Mutating a minibinder against an ATP-dependent zinc protease

A tryptophan, set on a strand near a proline-bearing loop, was the landmark of the site on this ATP-dependent zinc protease. The structures and binding effects described here were computed, not measured, and may be mistaken.

Target sequence: MTQSNTLGWYEWVSLPELGLPAIKAKVDTGARTSCLHTYRVEPFNRDGEPWIRFHVHPLQHNSDTSICCEAKVKEQRQVRDSGGHTTLRYVIETTISLGTLLHQVEITLTARDDMQFRMLLGRTSIPRGCVVDPHRSRLMSGKPASKKKSKKAES

Starting binder: QDDEDESDDRYEEEYEVIIRLMRLMREILKKAKKSGNPEEYKILKKILYIARIILFKEFLKLMQQQ

Predicted structure:
């Protein structure tokens, strides 16, 4: 039986309220809040409330597949980078699906070019009672059954 | 390092089908909201939310077979 409370250092997750069916998310215990790499960010108004439209490339090393998401803006947060510049980031609140876990999380939207993983899971997205195994991956989201960890062969 | 540089291109076709289904679900919700029947919209939103979770689980199964 797989451990239901152990995350690998990355997992496939779903953001069903955003219509984002699956995305690889790297666990980043050094960050409080999760982040999502986005582009083409467009704020708008819906029913008198602030909303944001944004686009995501959910597949690693792939810019052909794009998903347009819309979410209510929870807040805008100033975040200081290592160069001393502050940037204003939108924060959304949405449900994350990961294995048997289904819970509400905060996600900041970022436009960083250098993100290899298009999503990072911060501490507030990891429920109490969960642990992270830094040596294994996809423990909750399952590994492809036909693939062994070998760079020499594909099944 | 294990999966860090791995391309997901091999999942693109199946992912695109799922995205098209997700877009269709969004359009259904938009039309239901515009019709002004809040009870119908509420029920449909719940049904389509569950459908999205099911699609995620099916995508994970496809990845396990490849």

The 66-residue binder had an acidic N-terminal tail and two helices. Its tail reached target Lys24 and Gln60, helix 1 lay along target Pro21, Leu59 and Ile67, and helix 2 covered target Pro16 and the tryptophan, Trp12. Each candidate carried mutations in the binder and was compared with the template, the best design up to that point.

1. R52M replaced a helix 2 arginine that rested on target Pro16 and hydrogen-bonded to its backbone. The prediction came out about level, so the template stayed. Met52 kept the packing without the hydrogen bond, suggesting that the bond contributed little.

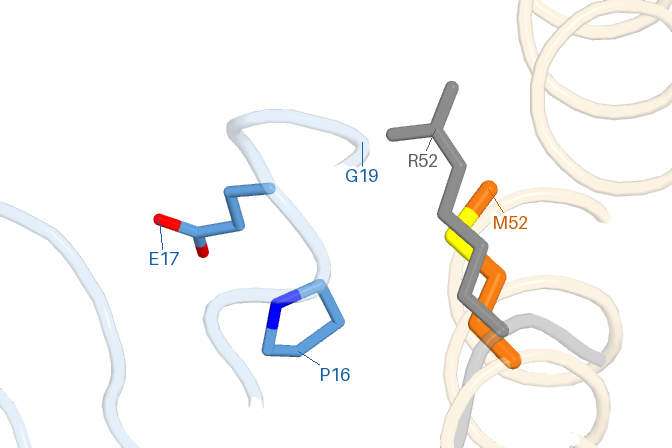
R52M near target Pro16, Glu17 and Gly19, with the old side chain gray, the new one orange and target residues blue. Throughout, dashed lines are the polar contacts of just the one model drawn; the text counts only contacts that most of the models share.

2. R52T put a short, branched side chain in place of the same arginine on target Pro16. This candidate came out ahead in the prediction and became the template. Thr52 touched target Pro16, Gly19 and Pro21, and binder Ile19 and Phe56 also gained contact with Pro21. A compact residue probably let the helices settle closer to this loop.

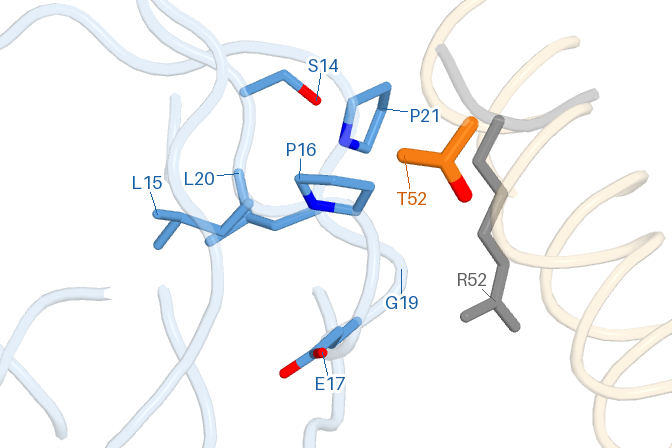
R52T among target Pro16, Gly19 and Pro21.

3. R10K changed a helix 1 arginine that had no lasting contact with the target. It was expected to enhance affinity and was carried forward. Lys10 made no steady contact either. Binder Asp8 regained a hydrogen bond to the backbone of target Gln60, but any link to the mutation was indirect and unexplained.

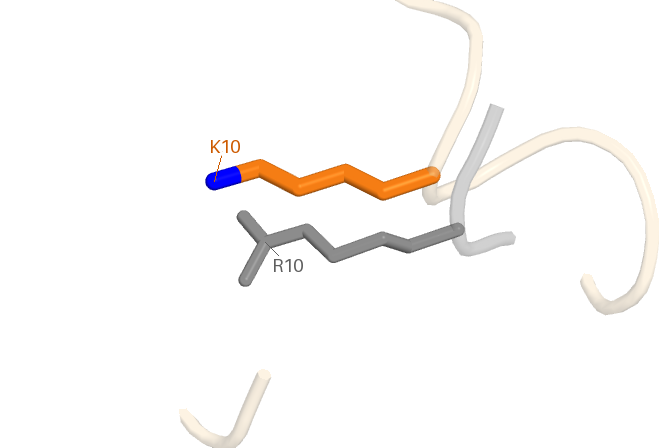
R10K, with no target residue near enough to draw.

4. Y15K and T52L were made together. Binder Tyr15 had lain against target Pro21, Ala22, Pro58, Leu59 and Thr65, hydrogen-bonding to the Ala22 backbone, while Thr52 touched Pro16, Gly19 and Pro21. The pair fell far behind in the prediction and was dropped. No reliable binding arrangement emerged. Lysine may have suited the largely nonpolar tyrosine site poorly, or leucine may have crowded the loop; the two effects could not be separated.

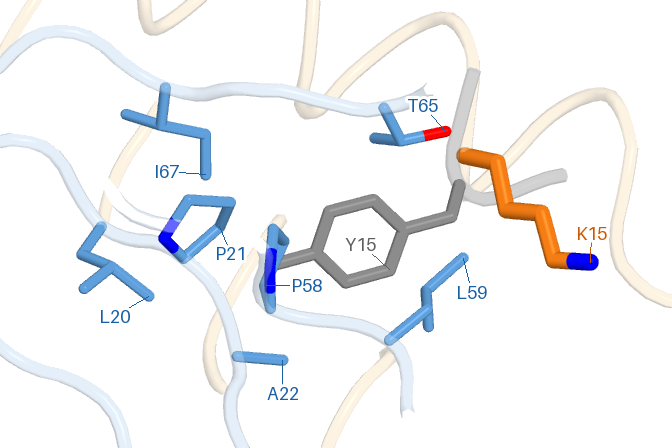
Y15K laid onto the template's pose, near target Pro21, Ala22, Pro58 and Leu59.

5. F56V removed a helix 2 ring that spanned target Trp12, Val13, Ser14, Pro21 and Ala22. A large reduction in affinity was expected, and phenylalanine stayed. Val56 reached only Pro21, and the binder shifted on the target. Valine was probably too small to cover the strand.

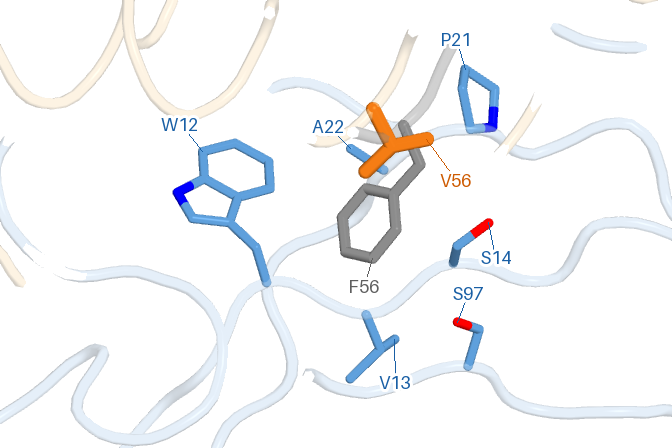
F56V with target Trp12, Val13, Ser14 and Pro21.

6. F56Y added a hydroxyl to that same ring over target Trp12 and Pro21. Predicted affinity was essentially unchanged, as was the template. Tyr56 kept most of the packing and hydrogen-bonded to the backbones of target Trp12 and Gly99, although binder Leu60 lost contact with Trp12. The ring seemed to matter more than the added bonds.

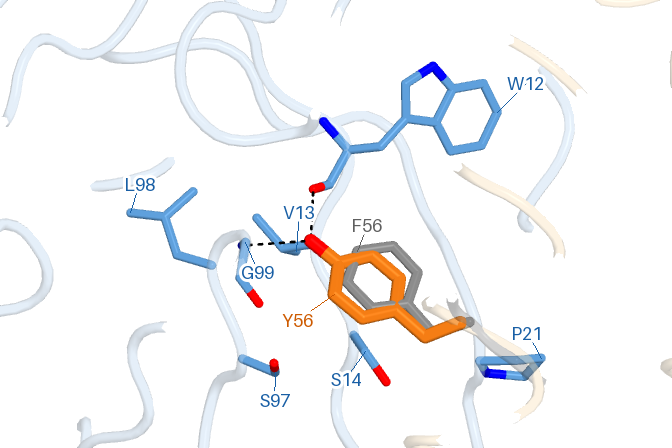
F56Y with target Trp12, Ser14, Ser97 and Gly99.

7. K33E and F56N altered a helix 1 lysine close to the like-charged target Arg46, and the ring covering target Trp12 to Ser14. The candidate came out behind in the prediction and was set aside. Glu33 formed a salt bridge with Arg46 but approached target Glu70. Asn56 touched Ser14 and Pro21, bonding to the latter's backbone, and left Trp12. Loss of the ring was a plausible cause, given the valine result, though neither mutation was tested alone.

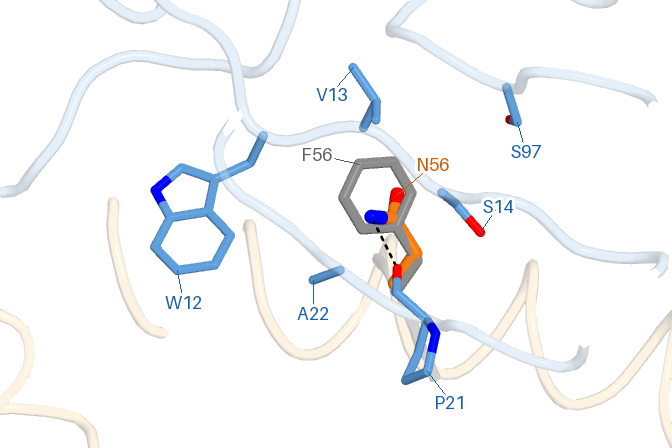
F56N with target Trp12, Ser14 and Pro21.

8. R26Y exchanged a helix 1 arginine that hydrogen-bonded to the backbone of target Gly19. It was expected to reduce affinity and was not kept. Tyr26 lay against target Cys68 and Glu70 and hydrogen-bonded to Glu70, while binder Glu16 lost its hold on target Thr65. A flexible, positive side chain may have suited the nearby backbone carbonyls better than a rigid ring.

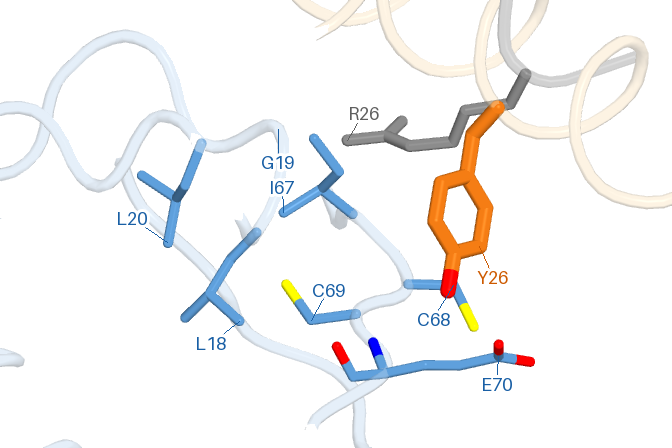
R26Y with target Gly19, Cys68 and Glu70.

9. Y49E substituted an acid for a helix 2 tyrosine resting on target Pro16 and Glu17. The candidate tied with the template in the prediction and did not replace it. Glu49 touched both residues despite sharing the charge of Glu17, which suggested a tolerant position.

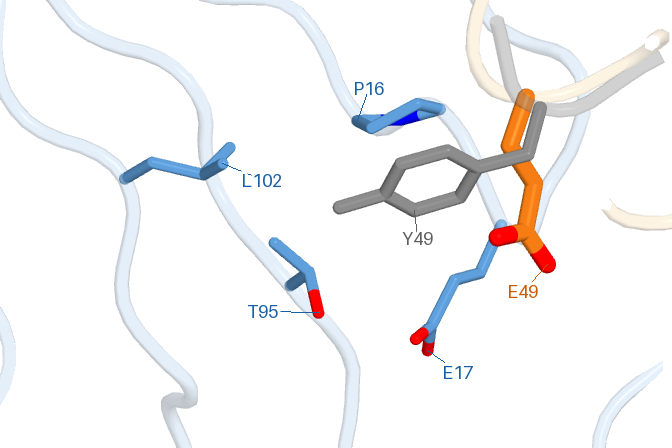
Y49E beside target Pro16 and Glu17.

10. D9E and E16N both lay in helix 1, where Asp9 had no steady target contact and Glu16 touched and hydrogen-bonded to target Thr65. Together they were expected to enhance affinity, and both entered the template. Glu9 remained free of the target, and Asn16 kept the hydrogen bond. In the tail, binder Asp2 and Asp3 gained contacts with target His135 and Arg136, respectively. Better tail placement may have helped, but neither mutation could be credited individually.

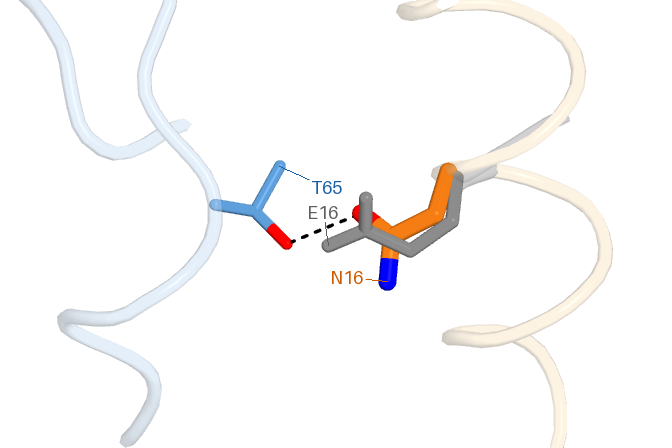
E16N beside target Thr65.

11. D8E lengthened a tail aspartate that nestled against target Trp12, Leu59 and Gln60, with a salt bridge to Lys24 and a hydrogen bond to the Gln60 backbone. The prediction put it far behind, and it was discarded. Glu8 kept both polar interactions, yet binder Asp2 and Asp3 lost contacts with target His135 and Trp9. The extra methylene may have displaced the tail, although the local contacts hardly explained so large a loss.

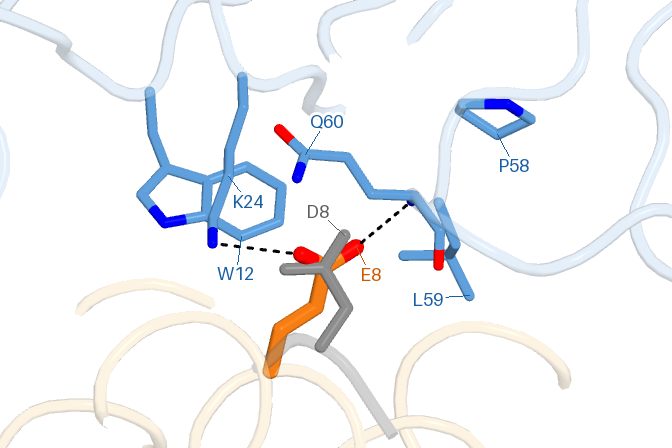
D8E with target Trp12, Lys24, Leu59 and Gln60.

12. R26K changed the arginine that, in this template, hydrogen-bonded to the backbone of target Cys68. Little change in affinity was expected, so arginine remained. Lys26 bonded to the backbones of target Leu18 and Cys68 and touched Gly19 and Ile67. Unlike tyrosine, it preserved a flexible, positive donor, apparently enough for this position.

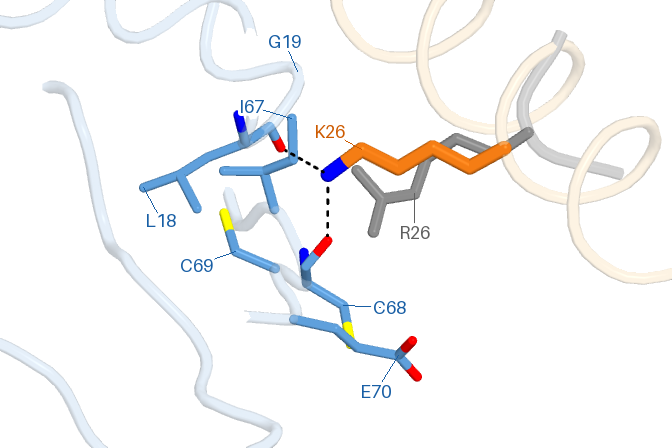
R26K with target Leu18, Gly19, Ile67 and Cys68.

13. M22H replaced a helix 1 methionine lying on target Gly19. This candidate came out behind in the prediction and was rejected. His22 touched both Gly19 and Pro21, while the tail lost contacts with target His135 and Trp9. A polar ring may have fitted the loop less well than a pliable, nonpolar chain, but the local contacts gave no clear explanation.

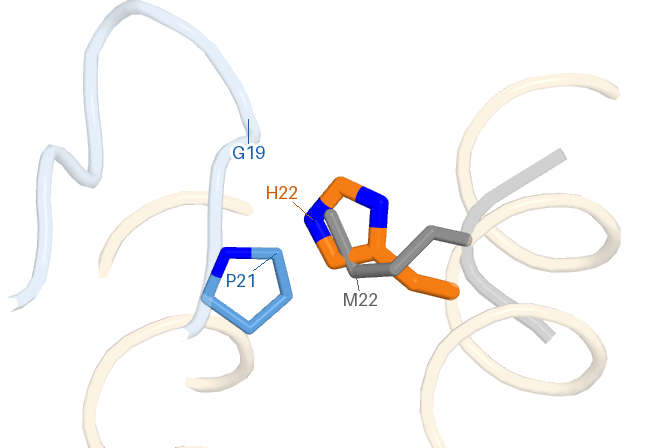
M22H beside target Gly19 and Pro21.

14. I53K introduced a charge where a helix 2 isoleucine packed against target Pro16. It was expected to reduce affinity sharply, and the template stood. Lys53 left the proline and hydrogen-bonded to the backbone of target Gly99, and the binder moved. That bond probably could not make up for the lost nonpolar contact.

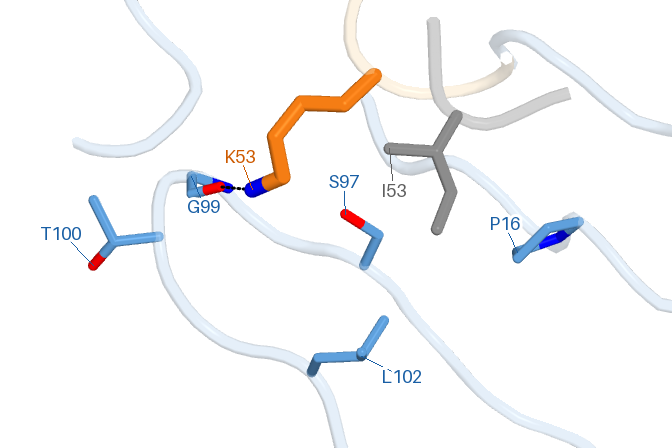
I53K with target Pro16, Gly99 and Leu102.

15. I53R placed arginine at the same contact with target Pro16. In the prediction it finished far behind, so isoleucine was retained. Arg53 only grazed target Ser97, Gly99 and Thr100, and the binder again shifted. Both results suggested that a long, charged side chain could not substitute for compact hydrophobic packing here.

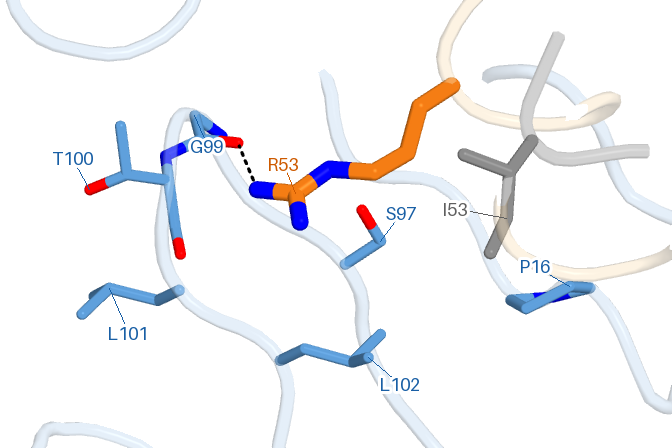
I53R with target Pro16, Ser97, Gly99 and Thr100.

16. E12D and Q64R were combined. Binder Glu12, in helix 1, touched target Leu59 and hydrogen-bonded to Asn62; Gln64, ending helix 2, touched target Pro144 and made a backbone hydrogen bond to Lys147. The pair was expected to reduce affinity and was not adopted. Asp12 kept its contacts, whereas Arg64 moved to target Gly142 and Lys143, and the tail lost bonds to target Tyr10 and Gln116. Arginine may have been unwelcome on this lysine-rich stretch, but either mutation could have been responsible.

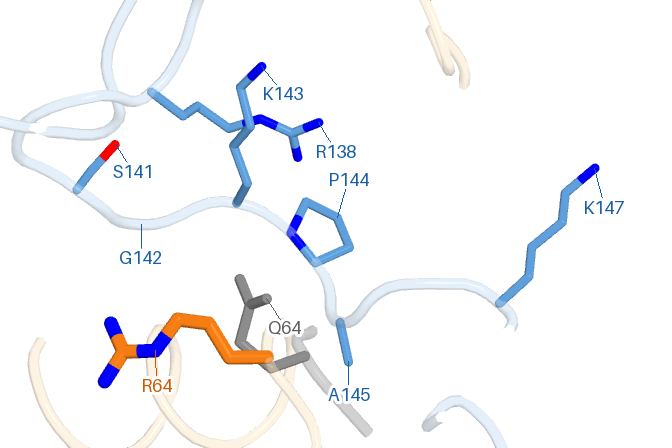
Q64R with target Gly142, Lys143, Pro144 and Lys147.

17. D5E extended a tail aspartate that touched target Trp9 and Phe117, paired with Lys24 and hydrogen-bonded to Gln60 and Gln116. The candidate trailed the template in the prediction and was dropped. Glu5 kept the salt bridge and the Gln60 bond but lost Gln116, and binder Glu4 lost its backbone hydrogen bond to target Tyr10. As at position 8, the shorter acid seemed to position the tail better.

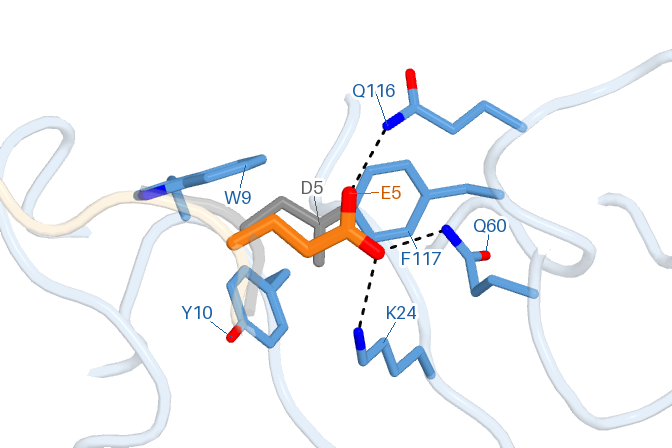
D5E with target Trp9, Lys24, Gln60 and Gln116.

18. L60Q made a helix 2 residue polar where it had rested on target Trp12 and Ser141. Affinity was expected to fall, and leucine stayed. The binder's Gln60 touched target Trp12 and Ala22 and hydrogen-bonded to Ser14 and the backbones of Val13 and Pro21, but the binder shifted. These bonds may not have repaid the cost of burying an amide.

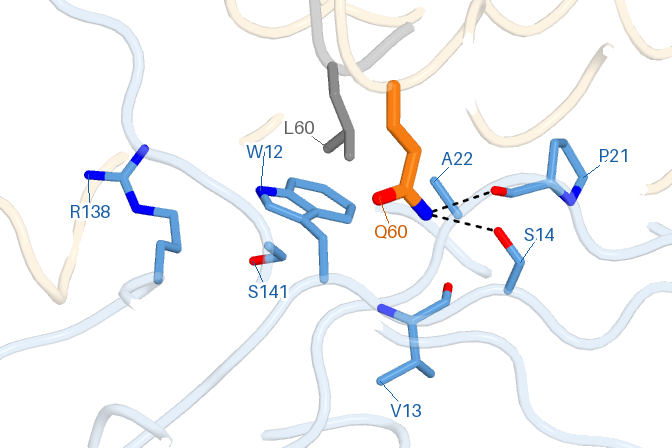
L60Q with target Trp12, Val13, Ser14 and Pro21.

19. T52Q lengthened the threonine that touched target Pro16, Gly19 and Pro21. It came out far behind in the prediction and was not kept. Gln52, like the original arginine, touched only Pro16 and bonded to its backbone, while binder Ile53 lost that proline. Glutamine, like arginine and methionine, seemed to miss the close fit of a short side chain.

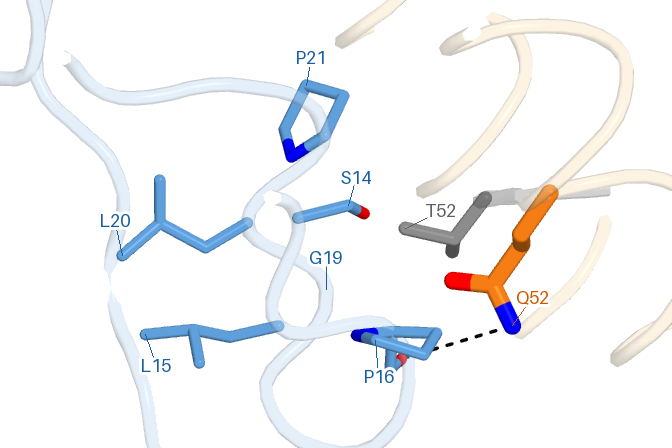
T52Q with target Pro16, Gly19 and Pro21.

The best design was candidate 10, carrying D9E, R10K, E16N and R52T. It came out far ahead of the starting binder in the prediction, with a confidently modelled interface.

Final binder: QDDEDESDEKYEEEYNVIIRLMRLMREILKKAKKSGNPEEYKILKKILYIATIILFKEFLKLMQQQ

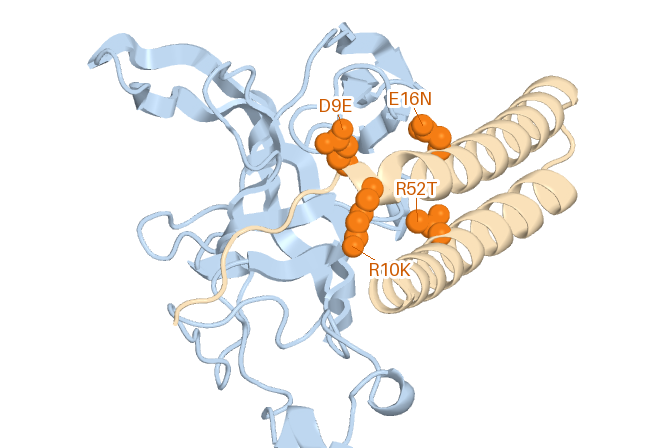
The final complex, with the target pale blue, the binder pale orange and side chains that differ from the start as orange spheres.

For this target, the predictions favored a nonpolar face on binder helix 2: an aromatic ring at 56 over target Trp12 to Ser14, isoleucine at 53 on Pro16, leucine at 60 on Trp12, and compact threonine at 52 against Pro16, Gly19 and Pro21. On helix 1, they favored methionine over histidine at 22 and arginine or lysine at 26. Binder Tyr15 was broadly packed, although it was never mutated alone. In the tail, they favored aspartate at 5 and 8, both paired with target Lys24. Binder Lys10 and the Glu9 and Asn16 pair were preferred for less clear reasons, and position 49 tolerated glutamate.

The predictions argued against charge at 53, glutamine at 52 or 60, removing the ring at 56, tyrosine at 26, and lengthening either aspartate at 5 or 8. In these models, new hydrogen bonds did not compensate for lost nonpolar packing.